# Design review: a minibinder against an AsnC family regulator

The target was an AsnC family transcriptional regulator from Actinomycetes.

Target sequence: MGRQDRPEVRGGRAGFAELARAVAMSPDAVTERVRRLEETGVISGYAAVVAPERLGLPILALVRLRYPNGSNDKPFHDLVETTPEIVEAHHVTGDDCFVLKVTARSMRHLEEVTGPIGTLGSVTTSVVYSSPLPHRAISR

Starting binder sequence: GNPDDYDAAYEAEPDSDTEMTITLTLTHKKTGEAFSYLFFIKDKSKISASEAFMLLTALVADIVRAQ

This is the structural model for those sequences.
Amino acid sequence: MGRQDRPEVRGGRAGFAELARAVAMSPDAVTERVRRLEETGVISGYAAVVAPERLGLPILALVRLRYPNGSNDKPFHDLVETTPEIVEAHHVTGDDCFVLKVTARSMRHLEEVTGPIGTLGSVTTSVVYSSPLPHRAISR
Amino acid sequence: GNPDDYDAAYEAEPDSDTEMTITLTLTHKKTGEAFSYLFFIKDKSKISASEAFMLLTALVADIVRAQ
């Protein structure tokens, strides 16, 4: 990303402050427009791949959940849907296991987020020391 | 945080005939740290790429400023 090899698509880099100033909508209007787009099914959502300390959420953790031979996935899906601190959730091969990426403002906050997850099964939490490559957007 | 500290780059990638993913990547000018924000479009006939990038920019600007 940020590639000079995209001549037919928006290329190059721009100052973010300039782009942000060019937005002609109020924050309330943006929120309402996004909400409407989600409600009508035009967008399915949005996700962030971030260094959490830059956004007031300095703790990042990978949480493995071993779901006991699950006959009902609804409690897990409801929890993920209602817990904004969970920024990724993956069902991984091998065991019946989910890997969650969780952000938190403090270790106490992390405990508060993972507590409810632990009611669903066995939880192993690994706090991330650093992320040398937090994410790379896929380009052709 | 301060939007002045970042450079931004946009990508759009079709996922199917109707779906696409919009990516905004911020790169910190001094540290080189990069962060990507993804916007998942389910029906690209109902929103222009220009509006999608503008909305994503606005959402991310709010996140950055809230730091």

All structures and outcomes were computed, and none was measured by experiment.

## 1. Positions 41, 43 and 67

The first candidate swapped I to L at position 41, D to P at 43 and Q to M at 67. In the binder's third strand, I41 had grazed target V42 and I43. In its loops, D43 had made a backbone hydrogen bond to target V42, and Q67 had no lasting contact.

The predicted interface became much weaker, with no reliable pose. Proline lacks an amide hydrogen and may have distorted the loop. The starting design remained the template, the running best on which each candidate was built.

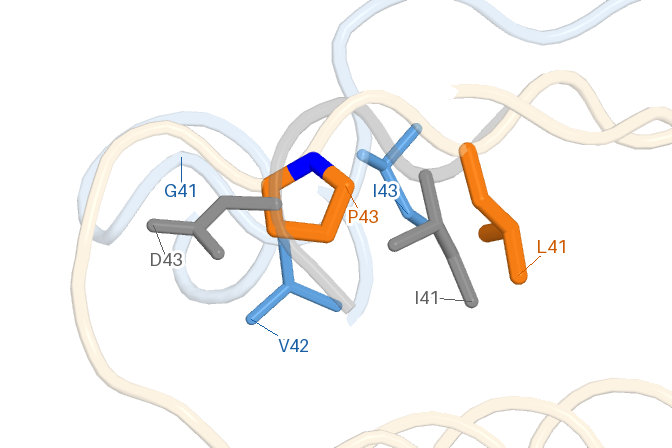
The swaps at 41 and 43 near target G41, V42 and I43, with old side chains gray, new ones orange and target residues blue. These views use one predicted model apiece and draw its polar contacts as dashes; some don't hold up in repeat predictions, and the text doesn't count them.

## 2. Positions 6, 38 and 55

The swaps were Y to V at position 6, L to V at 38 and L to G at 55. Strand residues Y6 and L38 had bonded to the backbone of target F16 and A47, respectively. Helix residue L55 had rested against target M25, V30, R33 and V34.

This candidate was predicted to bind far less readily and could not be placed with confidence. Glycine probably emptied a hydrophobic contact and loosened the helix, though its effect was not isolated.

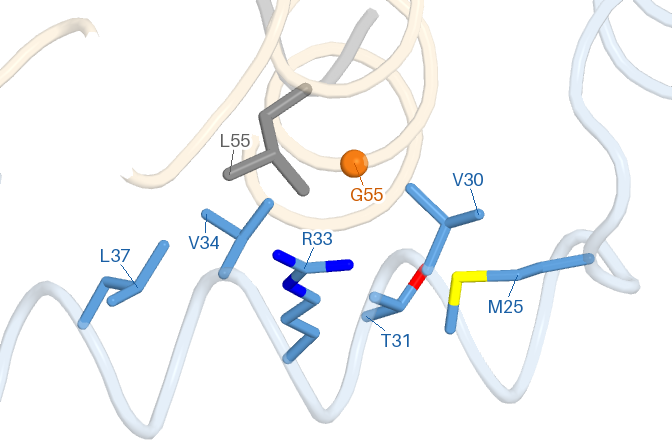
L to G at position 55, near target M25, V30, R33 and V34.

## 3. Positions 10 and 35

This candidate swapped Y to W at position 10 and F to V at 35. Y10, in the first strand, had touched target R10 and L19, while F35, in the third, had brushed target V49 and V50.

For predicted binding the pair was beneficial, and it entered the template. W10 lay along target G11 through A14, reached L19 and bonded to the backbone of G12, while binder V35 met target V50. Binder A12 also gained a backbone bond to target R10, suggesting that the larger ring helped extend the strand pairing.

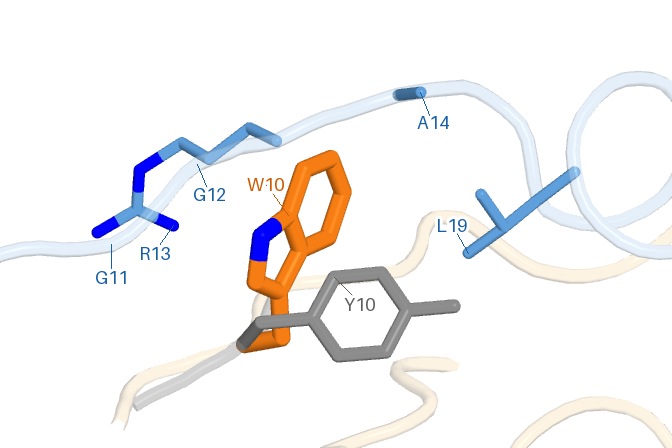
Y to W at position 10, overlaid beside target G11 through A14 and L19.

## 4. Positions 40 and 43

The swaps were F to Y at position 40 and D to Y at 43. Third-strand F40 had bonded to the backbone of target S44 and G45 and touched Y46, A47 and I59. Loop residue D43 had bonded to target V42.

The swaps sharply reduced predicted affinity, leaving no dependable pose. The added hydroxyl at 40 may have been poorly tolerated in nonpolar surroundings.

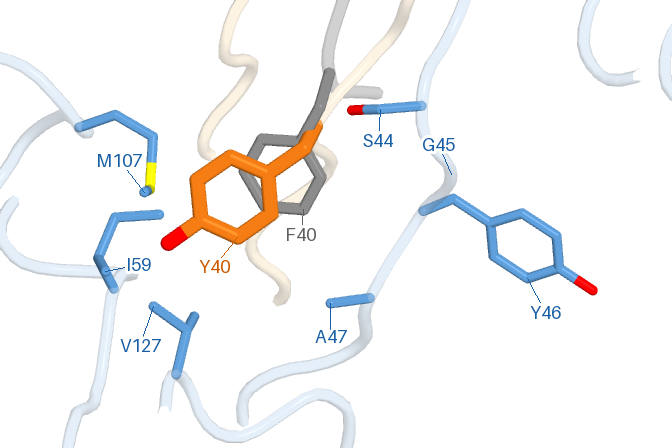
F to Y at position 40, overlaid on the earlier pose near target Y46, A47 and I59.

## 5. Positions 23, 36 and 53

This candidate swapped T to S at position 23, S to T at 36 and F to L at 53. Second-strand T23 had no stable contact, third-strand S36 had bonded to the backbone of target V49, and helix residue F53 had touched target L19.

The modelled interface became stronger, and all three swaps were carried forward. T36 only grazed target L55, and S23 and L53 made no lasting contact, so their own contacts did not explain the gain. The helix may have settled better, since binder M54 reached target M25 and binder T57 reached target A20.

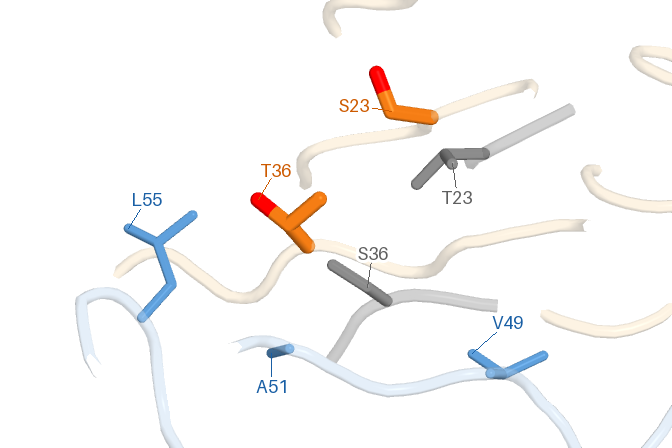
The swaps at 23 and 36, with target V49, A51 and L55.

## 6. Positions 6 and 47

The swaps were Y to M at position 6 and I to W at 47. Y6 had paired with the backbone of target F16, and loop residue I47 had touched target V42.

The binder was expected to bind much less readily. M6 kept the backbone bond and W47 added target L37 and I43, but binder A9, I41 and K46 lost contacts. The bulky indole may have displaced its neighbours.

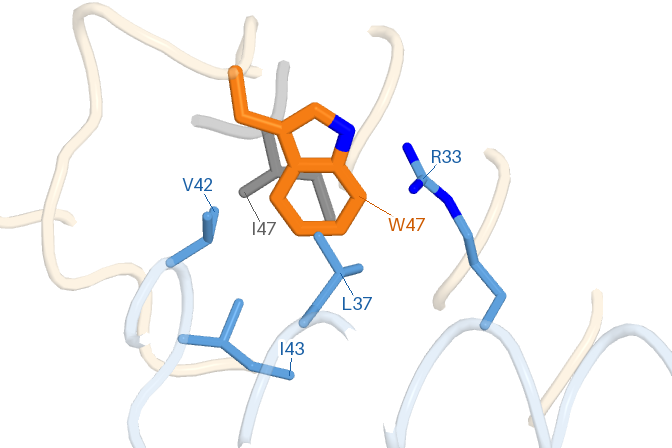
I to W at position 47, near target L37, V42 and I43.

## 7. Positions 4, 39 and 55

This candidate swapped D to L at position 4, F to R at 39 and L to Q at 55. Loop residue D4 had skimmed target A17 and R21, third-strand F39 had touched target I43 and Y46, and L55 had covered the patch around target V30 and V34.

For predicted binding the combination was very harmful, and no credible pose emerged. Placing charged and polar groups against two hydrophobic patches was the likely cost.

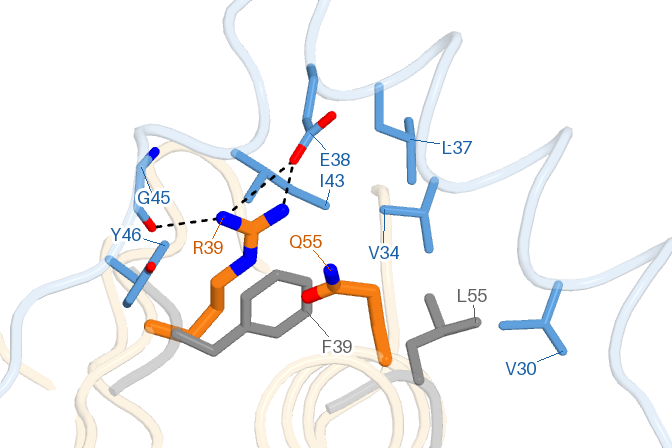
The swaps at 39 and 55, near target V30, V34, I43 and Y46.

## 8. Positions 4, 11 and 13

The swaps were D to N at position 4, E to Q at 11 and E to F at 13. D4 had lightly touched target A17 and R21, and the two first-strand glutamates had skirted target V9 through G11.

The set was about neutral for predicted affinity and was not kept. Q11 met target V9, N4 grazed target A17 and F13 found no steady partner, suggesting that these side chains were peripheral.

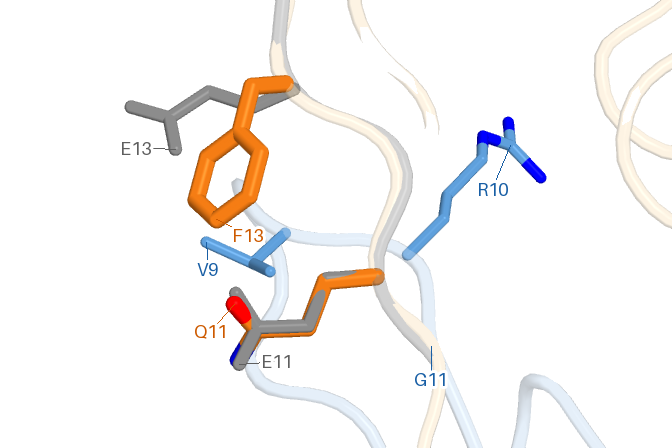
The swaps at 11 and 13, overlaid beside target V9, R10 and G11.

## 9. Positions 26 and 39

This candidate swapped L to V at position 26 and F to V at 39. Second-strand L26 had leaned on target F16, and F39 on target I43 and Y46.

The computed interface became far weaker. The binder shifted, V26 lost target F16, and V39 retained only target Y46. Valine was probably too short at one or both sites.

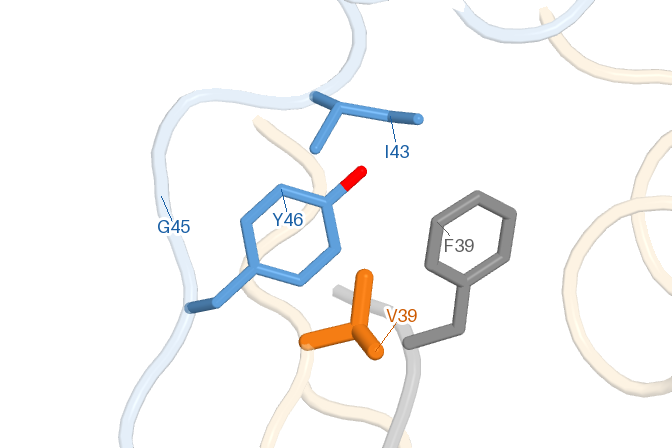
F to V at position 39, near target I43, G45 and Y46.

## 10. Positions 38 and 57

The swaps were L to D at position 38 and T to H at 57. L38 had grazed target V49, while helix residue T57 had nestled among target F16, L19, A20 and V23.

The binder was predicted to bind far less readily. In an altered pose, D38 bonded to the backbone of target A47, but H57 kept only target L19. Histidine may have fitted poorly, and partly burying aspartate could have added a penalty.

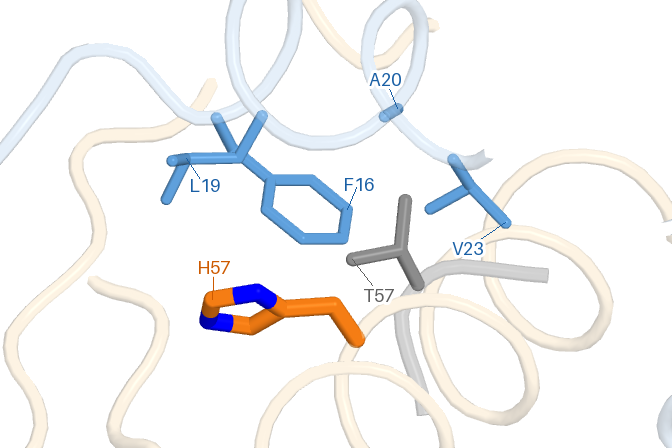
T to H at position 57, near target F16, L19, A20 and V23.

## 11. Positions 36 and 56

This candidate swapped T to F at position 36 and L to F at 56. T36 had brushed target L55, and helix residue L56 had no regular contact.

For modelled binding the pair was harmful. Yet F36 bonded to the backbone of target V49 and touched R54, L55 and P58, while binder F56 reached target Y46. Binder M54 lost target M25, but the contacts offered no clear explanation.

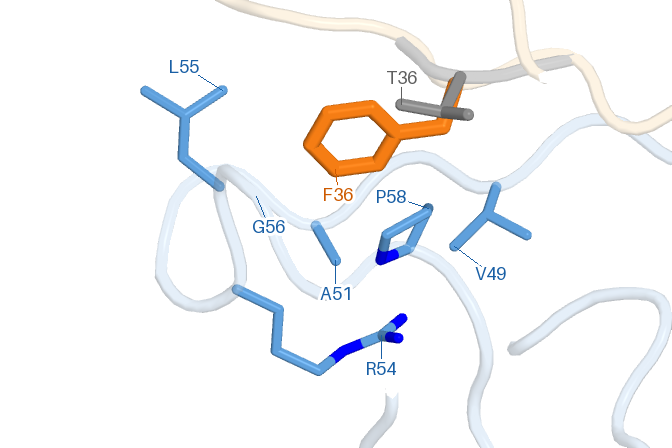
T to F at position 36, overlaid near target V49, R54, L55 and P58.

## 12. Positions 34, 39 and 57

The swaps were A to W at position 34, F to W at 39 and T to Y at 57. Third-strand A34 had grazed target L55, F39 had touched target I43 and Y46, and T57 had sat among target F16, L19, A20 and V23.

The swaps reduced predicted affinity. W34 spread over target V49 through A51, P134 and H135, and W39 added target V34, but Y57 retained only target L19. A poor fit at 57 may have outweighed the added surface.

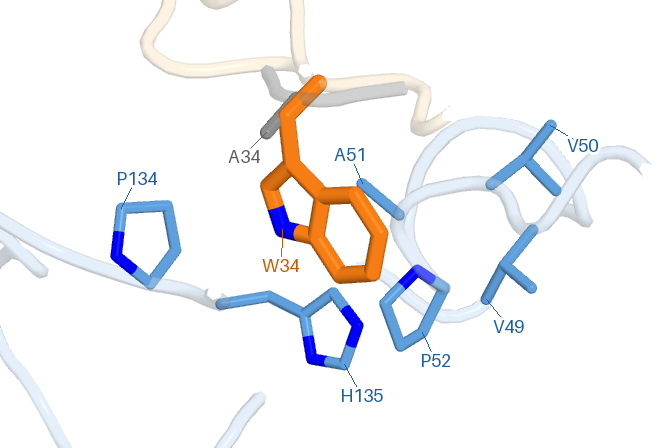
A to W at position 34, overlaid near target V49, V50, A51, P134 and H135.

## 13. Positions 39 and 54

This candidate swapped F to M at position 39 and M to I at 54. F39 had contacted target I43 and Y46, and helix residue M54 had contacted target V23 and M25.

The predicted interface became stronger, making this the template. Both positions kept their partners, and binder L38 settled onto target A47, although binder D43 lost its bond to target V42. Flexible methionine or branched isoleucine may have fitted the same surfaces more closely.

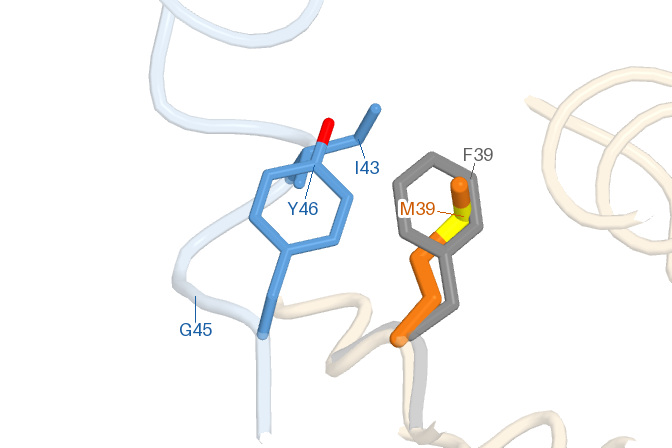
F to M at position 39, overlaid near target I43, G45 and Y46.

## 14. Positions 37 and 57

The swaps were Y to V at position 37 and T to S at 57. Third-strand Y37 had covered target A48, and T57 had touched target L19 and V23.

The binder was expected to bind less readily. V37 scarcely reached target A48, and S57 lost target V23. Both smaller side chains probably gave up useful nonpolar packing.

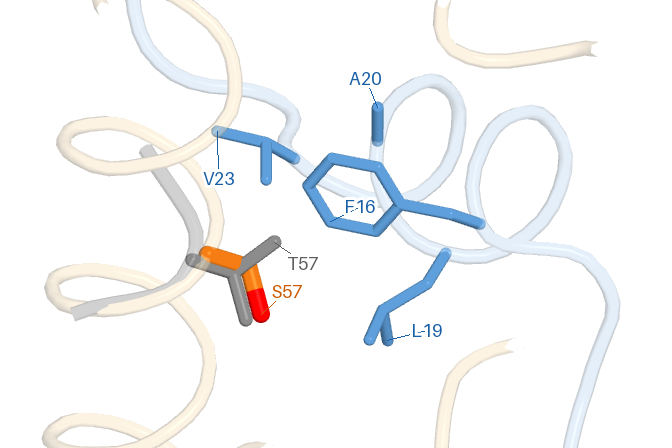
T to S at position 57, near target L19 and V23.

## 15. Positions 24, 40 and 50

This candidate swapped L to E at position 24, F to N at 40 and S to T at 50. Second-strand L24 had skimmed target F16 and L19, F40 had engaged target S44 through A47, and helix residue S50 had no lasting contact.

For predicted binding the set was harmful. N40 kept the backbone bonds but lost target Y46 and A47, while contacts at binder positions 24 and 50 were unchanged. Losing the ring, or placing a charge near target F16, was the likely cause.

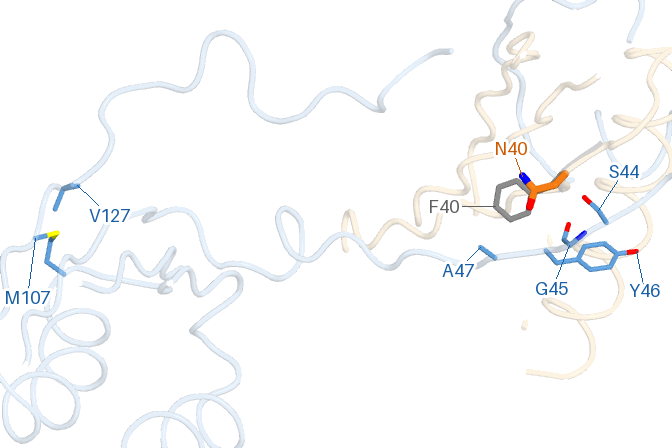
F to N at position 40, near target S44 through A47.

## 16. Positions 34 and 50

The swaps were A to G at position 34 and S to D at 50. In this template, A34 had bonded to the backbone of target A51, and S50 had no steady partner.

The pair was roughly neutral for computed affinity, and the template stood. G34 lost the bond and only brushed target V49 and V50, while D50 grazed target V9. That end of the strand pairing apparently contributed little.

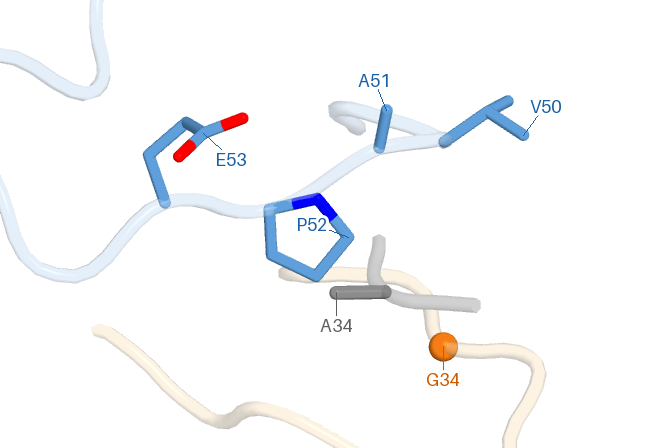
A to G at position 34, near target V50 and A51.

## 17. Positions 10 and 26

This candidate swapped W to Y at position 10 and L to Y at 26. W10 had lain against target G11 through A14 and L19, and L26 against target F16.

The predicted interface became much weaker. Y10 held no stable contact, and although Y26 still touched target F16, binder V60 and A61 no longer did. This was consistent with a preference for tryptophan at 10, though crowding at 26 may have contributed.

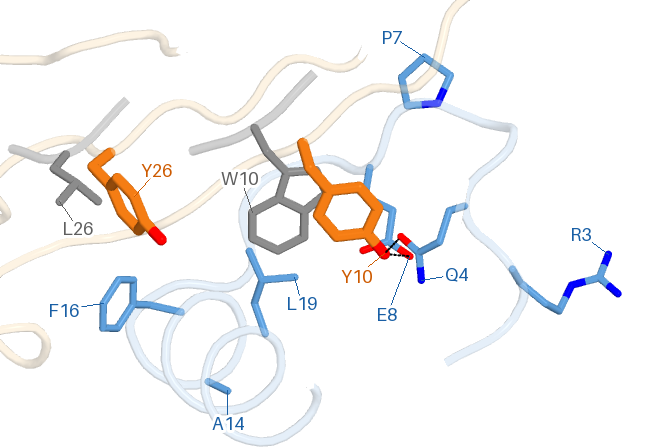
The swaps at 10 and 26, near target A14, F16 and L19.

## The best design and what the predictions favored

Candidate 13 was best overall, with predicted binding far better than the start. It carried W10 and V35 from candidate 3, S23, T36 and L53 from candidate 5, and its own M39 and I54.

Final binder sequence: GNPDDYDAAWEAEPDSDTEMTISLTLTHKKTGEAVTYLMFIKDKSKISASEALILLTALVADIVRAQ

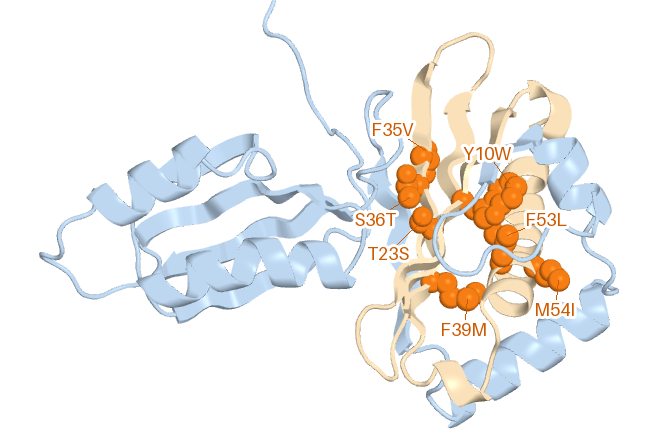
The final complex, with the target pale blue, the binder pale orange and side chains that differ from the start as orange spheres.

The predictions favored backbone pairing along two stretches: binder 6 to 10 with target G12 to F16, and binder 36 to 42 with target V42 to V49. Hydrophobic packing accompanied both, with binder P3, A8, L26, V60, A61 and V64 surrounding target F16. Binder E51 added a salt bridge to target R33.

Because swaps always came in groups, individual preferences remained inferences. The favored binder had tryptophan at 10, methionine at 39, phenylalanine at 40, aliphatic side chains at 54 and 55, and compact, branched threonine at 57. The predictions argued against polar or truncated side chains at 39, 40 and 55, against valine or tyrosine at 26, and against rings at 47 and 57. Extra contacts from bulky aromatics did not by themselves improve predicted binding.